Shaping a nanobody against the abasic site processing protein

How does a binder grip a surface where prolines, aromatic rings and aliphatic side chains lie among charged groups and exposed backbone? That was the problem at this site on the abasic site processing protein. Covering nonpolar atoms is generally favorable, but any polar group buried along with them needs a partner to replace the water it loses.

The target, possibly one domain of the protein, had this sequence: MICRTFRAAWRQAQPCIIPATAIYEPDWRYGRAIPTRINRRDGEPMSLAGLRERWTSPTGEVVHSYTMLTINADDHPLMRDYHRTGAEKRMVVILPHGLIHDWLATPASASMEFMRQYPAERLYAEPWYPEVGSD

The starting nanobody was: QVQLVESGGGLVQAGGSLRLSCGASGTIGFILIMGWYRQASGKQRELVASINNLGSTNYADSVKGRFTISRDNAKNTVYLQMNSLKPEDTAVYYCKALEISNHRLDEYWGQGTQVTVSS

The predicted pose of the binder on its target:
Amino acid sequence: MICRTFRAAWRQAQPCIIPATAIYEPDWRYGRAIPTRINRRDGEPMSLAGLRERWTSPTGEVVHSYTMLTINADDHPLMRDYHRTGAEKRMVVILPHGLIHDWLATPASASMEFMRQYPAERLYAEPWYPEVGSD
Amino acid sequence: QVQLVESGGGLVQAGGSLRLSCGASGTIGFILIMGWYRQASGKQRELVASINNLGSTNYADSVKGRFTISRDNAKNTVYLQMNSLKPEDTAVYYCKALEISNHRLDEYWGQGTQVTVSS
């Protein structure tokens, strides 16, 4: 669950999409952290739900910030495995293509109806070690 | 955010030794790889040595047998022991870290430390 951040200046939180080909999590299950890459099984990029905030500084500059939204993952068959023992289990909100336009049009106060777990069977996770020295 | 600070550079005669250190500080997630790159004047930055969180290492051919990378995971610190230094080792040495934080993979660089090897 995500709450709006209070600020002294006026501001408005707006739904946004954070595109990503994959997300990365340490896998703690084996006594050491194993880096893991998680992506959609169909190979398409993820559309991560976020909130963008705009506020005006005392000098009149417009400043933008964004926050990636997460939800509880205690019962998610895949994402529940990528957290330290005892930590609350969290996952990003991945939006299906069909919901993107509706999400972008939703006022922040109604955003909760989009806060759903992406199906584990549509995700793929593998240990991932980039070559040392790769960019 | 992670800040990387190098130390240990300086001037040394050929055949000598230096030990570089690089410490990570700030809000640190999971640092997967730490390493050293160098850039000589007028040249492209090149990998010198790197080490992952499990201790696996990689070295440039030009430094094998002379340089040793090591890592203290608890301190998020990486070291480069440079022995049998040659004038061609003269460069600015940069620390790099590859980090998983907030579901993302992020890359960080230090400001660099000068190593000068005189003949």

Every structure and binding effect here was computed, and none was measured. Residues are numbered sequentially along each chain, without an antibody numbering scheme. Each trial altered the parent sequence, meaning the best design up to that point.

Trial 1, L105G in the binder's CDR3 loop, was predicted to destabilize the complex. The leucine had rested against target Tyr24 and Trp128, and the variant could not be placed reliably. Glycine offers those rings no side chain and also loosens the backbone, and either effect could have mattered.

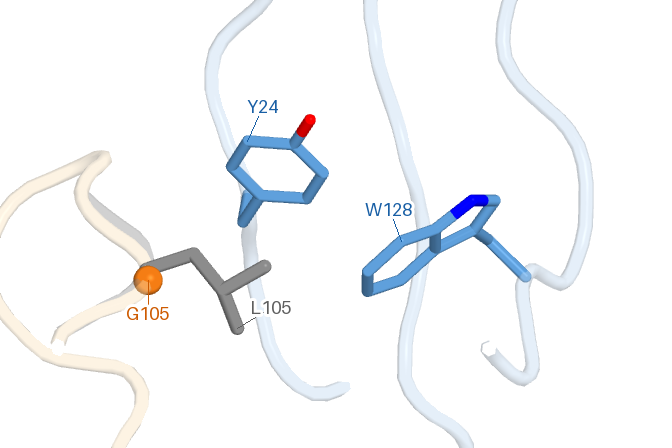
L105G overlaid on the parent's pose, with the old side chain gray, the new residue orange, and target Tyr24 and Trp128 blue. These views use one predicted model apiece and draw its polar contacts as dashes; the text goes by what most predictions agree on, which may be fewer bonds.

In trial 2, L105E, predicted affinity decreased, again without a dependable pose. Glutamate has roughly leucine's bulk but would bring a charge to the same two rings. Together, the two swaps suggested a need for nonpolar surface here.

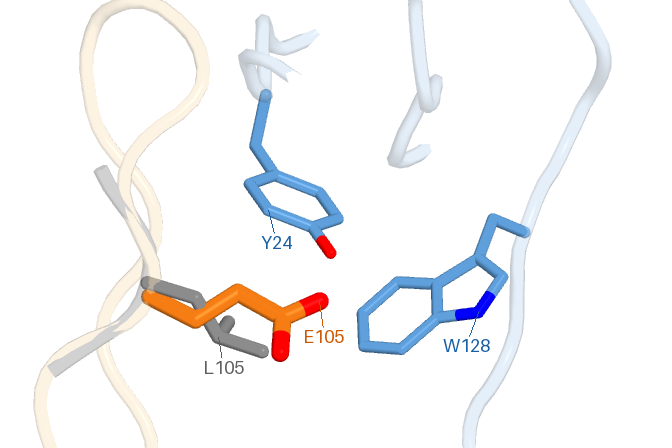
L105E overlaid on the parent's pose, beside target Tyr24 and Trp128.

Trial 3 combined I100M+N102E+L105A in CDR3, and predicted binding was weaker. Binder Ile100 had lain against target Tyr24 and Pro35, while binder Asn102 only grazed target Met68. Shortening Leu105 was a plausible cost, but with three swaps and an uncertain pose, none could be singled out.

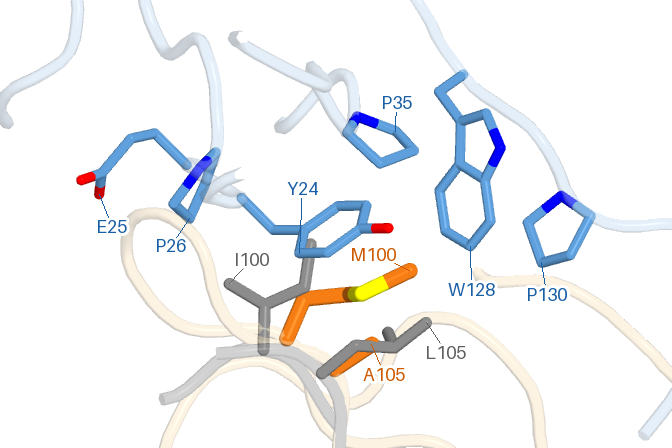
I100M and L105A overlaid on the parent's pose, near target Tyr24, Pro35 and Trp128.

With L32H in CDR1, trial 4 lowered predicted affinity. The leucine had nestled among target Pro35, Tyr129 and Pro130. No trustworthy pose emerged, though a polar imidazole may have been a poor match for those largely hydrocarbon rings.

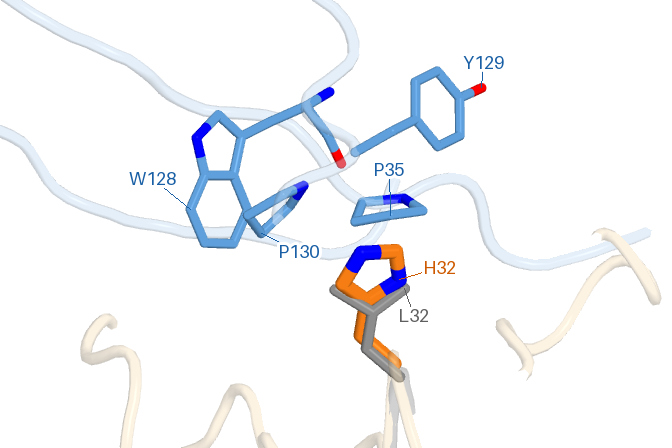
L32H among target Pro35, Trp128, Tyr129 and Pro130.

Trial 5, I100T, gave weaker predicted binding and no well-defined pose. Threonine keeps isoleucine's branching but is smaller and carries a hydroxyl, so it probably covered target Tyr24 and Pro35 less well.

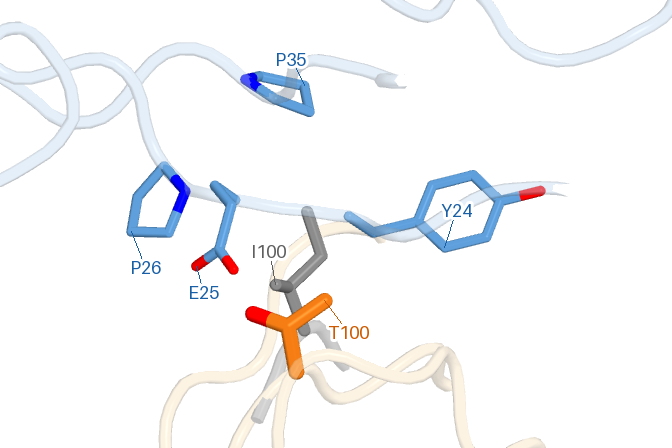
I100T beside target Tyr24, Glu25, Pro26 and Pro35.

The swaps of trial 6, F30Y+S50D+N53S, were predicted to destabilize the complex. In CDR1, Phe30 had covered target Pro26 and Ala33. In CDR2, Ser50 had brushed target Val132, and Asn53 had hydrogen-bonded to the backbone of target Ala33. Added polarity near nonpolar groups or loss of that bond might have been responsible, but the pose was too uncertain to tell.

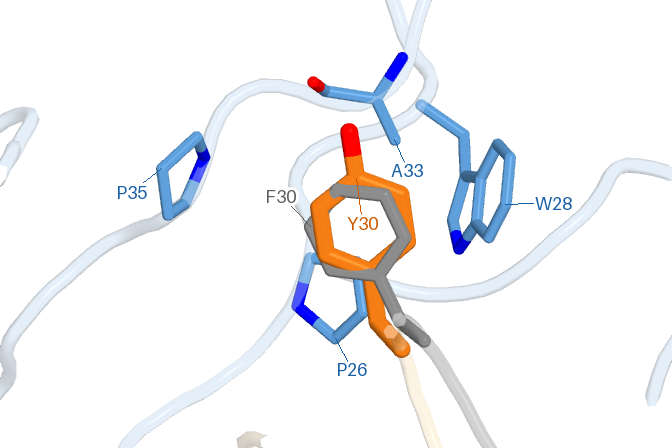
F30Y overlaid on the parent's pose, with target Pro26, Trp28, Ala33 and Pro35.

Predicted affinity fell in trial 7, L32H+K96R+I100L, and the binder's placement was unresolved. Its Lys96, at the base of CDR3, had only skimmed target Ser134 and Asp135. Since L32H had been unfavorable alone, this said little about the two conservative swaps accompanying it.

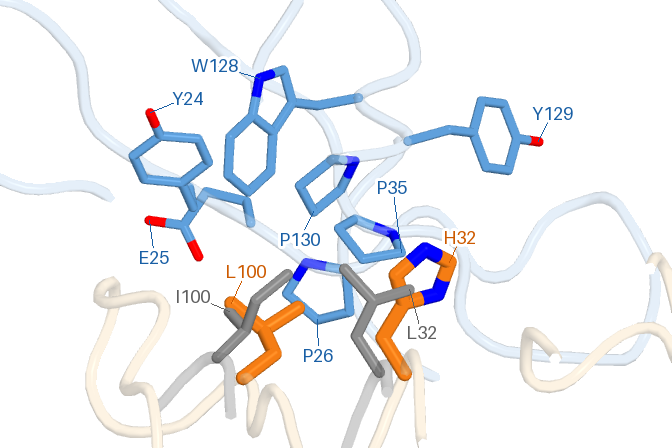
I100L and L32H near target Tyr24, Pro35, Tyr129 and Pro130.

Trial 8 introduced N52V in CDR2, and predicted binding weakened. The asparagine had made only glancing contact with target Tyr129, and valine yielded no reliable pose, so the contacts did not explain the loss.

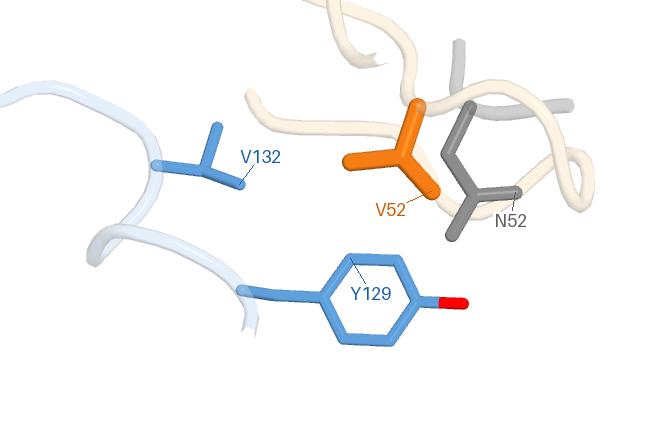
N52V beside target Tyr129 and Val132.

Trial 9, L54H+N58L+E107R, left predicted affinity about the same. In CDR2, Leu54 had touched target Arg32 and Tyr129, whereas histidine kept only Arg32 and added a hydrogen bond to it. Leu58 met target Val132, as asparagine had. In CDR3, Arg107 reached target Asp135, where glutamate had no steady partner, while framework Leu47 lost target Gly133. Gains and losses may have cancelled, and the starting design remained the parent sequence.

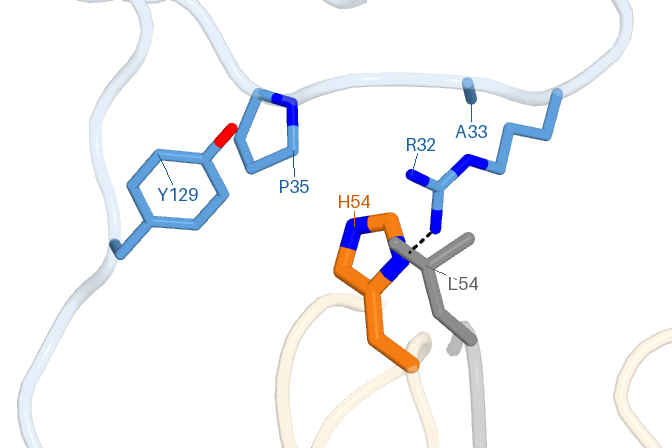
L54H with target Arg32, Ala33, Pro35 and Tyr129.

Trial 10, N53D in CDR2, was predicted to stabilize the complex. Asparagine's hydrogen bond to the backbone of target Ala33 gave way to one between aspartate and target Tyr129. A carboxylate is a good acceptor for a tyrosine hydroxyl, which may explain the gain. Elsewhere, binder Asn52, Ile100 and Arg104 picked up target Tyr129, Glu25 and Met68, respectively, while binder His103 lost target Ile23. The swap entered the parent sequence.

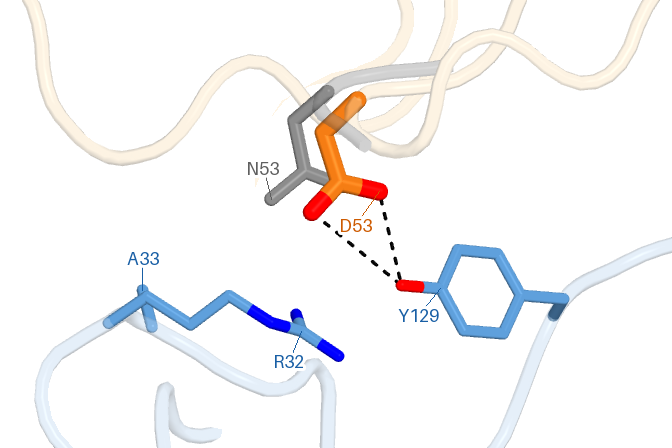
N53D with target Arg32, Ala33 and Tyr129.

After E107D in trial 11, predicted binding was essentially unchanged. Neither acid held a lasting contact with the target. Binder Ser50 gained a hydrogen bond to the backbone of target Gly133, and binder Asn52 shifted from target Tyr129 to Val132, but binder Ile33 and Leu98 lost target Pro130. The swap was not kept.

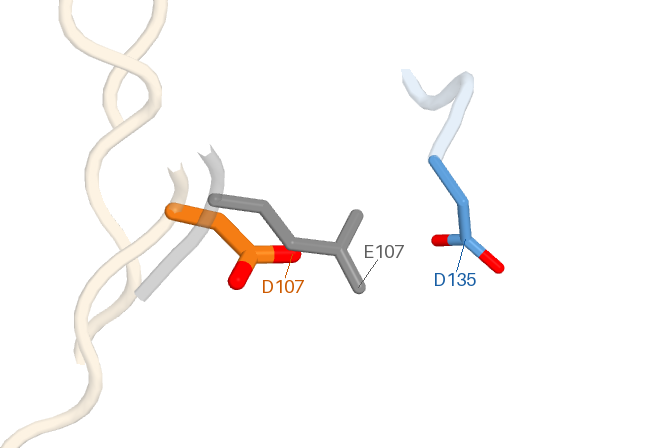
E107D shown with target Asp135.

In trial 12, L98Y in CDR3, predicted affinity increased. Leucine had touched target Pro130, and tyrosine spanned both Pro130 and Val132, suggesting that a broad ring covered this loop better. Binder Ile33 also gained target Tyr129, and binder Leu105 gained target Pro130. The parent sequence now carried N53D+L98Y.

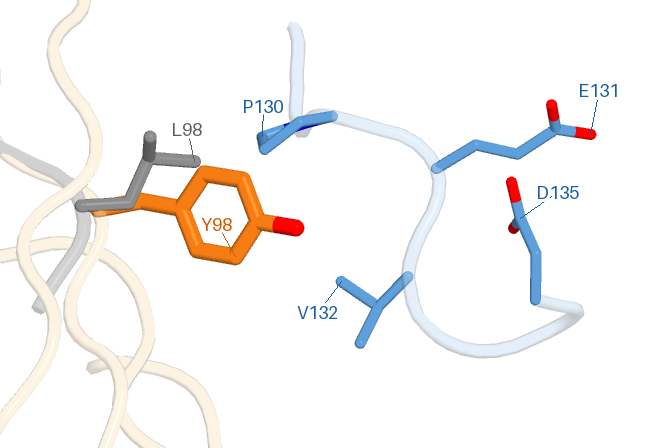
L98Y beside target Pro130, Glu131, Val132 and Asp135.

Trial 13, I33Y+H103Y+R104T, made predicted binding far weaker. In CDR1, Ile33 had contacted target Tyr129, Pro130 and Val132, of which tyrosine retained only Val132. In CDR3, Tyr103 kept histidine's backbone hydrogen bond with target Tyr24 and its packing against Glu25, Met68 and Val92. It added target Ile23 and Thr70 but gave up a hydrogen bond to Glu25. Binder position 104 stayed marginal to the interface. The lost packing at position 33 was a plausible cause, though it was not isolated.

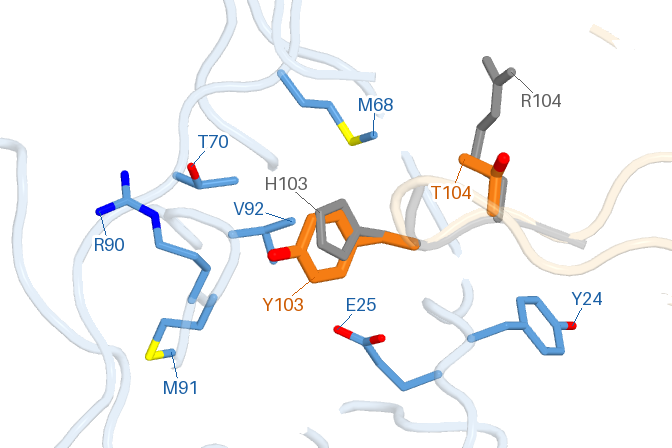
H103Y and R104T near target Tyr24, Glu25, Met68, Thr70 and Val92.

For trial 14, N102H in CDR3, predicted affinity decreased. Asparagine had no steady partner, and histidine scarcely reached target Met68. Binder Tyr98 lost target Val132, hinting at an indirect effect, but the local contacts offered no explanation.

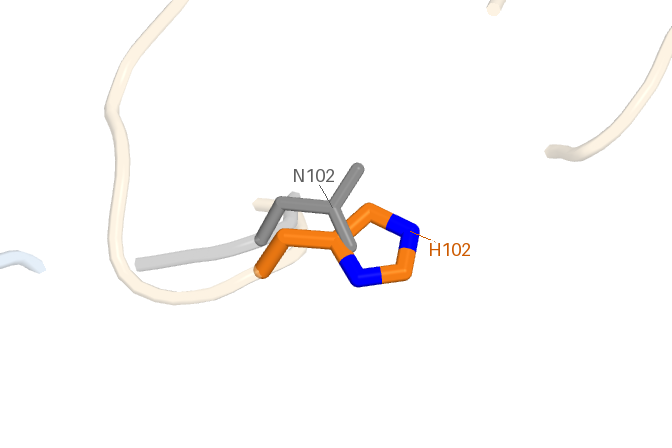
N102H, with no target residue close enough to be drawn.

Trial 15 brought together L32F+H103Y+D106S, and predicted binding was stronger. Binder Phe32 kept leucine's partners, target Pro35, Tyr129 and Pro130, whose rings could suit an aromatic neighbor. Binder Tyr103 again traded the hydrogen bond to target Glu25 for wider packing, and position 106 in CDR3 had no steady contact before or after. Binder Phe30 and Ile100 gained target Pro26, while binder Tyr98 lost target Val132 and Leu105 lost target Pro130. All three swaps were kept, and none could be credited alone. Still, H103Y was evidently tolerable here, which pointed toward I33Y or R104T as the trouble in trial 13.

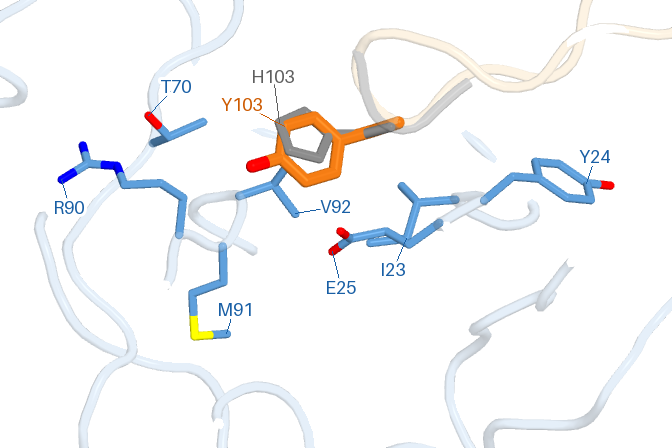
H103Y among target Ile23, Tyr24, Glu25, Thr70 and Val92.

The best design overall carried L32F+N53D+L98Y+H103Y+D106S: QVQLVESGGGLVQAGGSLRLSCGASGTIGFIFIMGWYRQASGKQRELVASINDLGSTNYADSVKGRFTISRDNAKNTVYLQMNSLKPEDTAVYYCKAYEISNYRLSEYWGQGTQVTVSS

Its predicted binding was far stronger than that of the starting nanobody, although confidence in the modelled interface was only moderate.

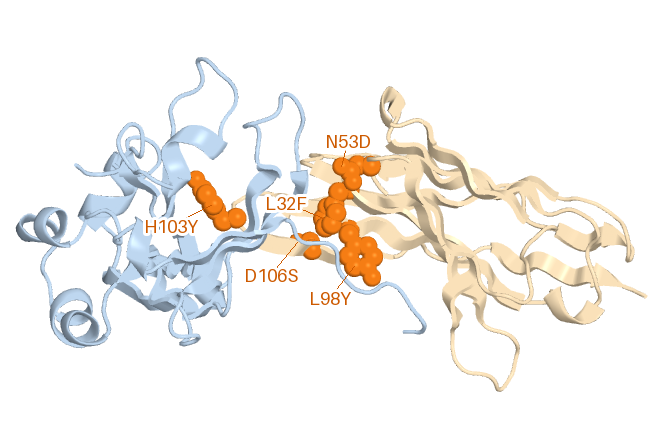
The whole final complex, with the target pale blue, the binder pale orange, and side chains that differ from the start as orange spheres.

What, then, did this target want? The predictions favored broad nonpolar cover for its prolines and aromatic rings. On the binder, that meant Phe30 and Ile100 over target Pro26 and Pro35, leucine or phenylalanine at position 32, Ile33 and an aromatic Tyr98 around target Pro130, and Leu105 against target Tyr24 and Trp128. A ring at binder position 103 lay across the target's strands while its backbone paired with target Tyr24. The clearest polar preference was for binder Asp53 as a partner to target Tyr129, and the final model also had framework Tyr37 bonded to the backbone of target Gly133.

The predictions argued against removing or charging the side chain at binder position 105, placing polar residues at 32 or 100, and introducing Val52 or His102. Less certainly, they cautioned against a bulky ring at 33. They favored enlarging nonpolar contacts where there was room, and giving polar groups at the interface a specific partner.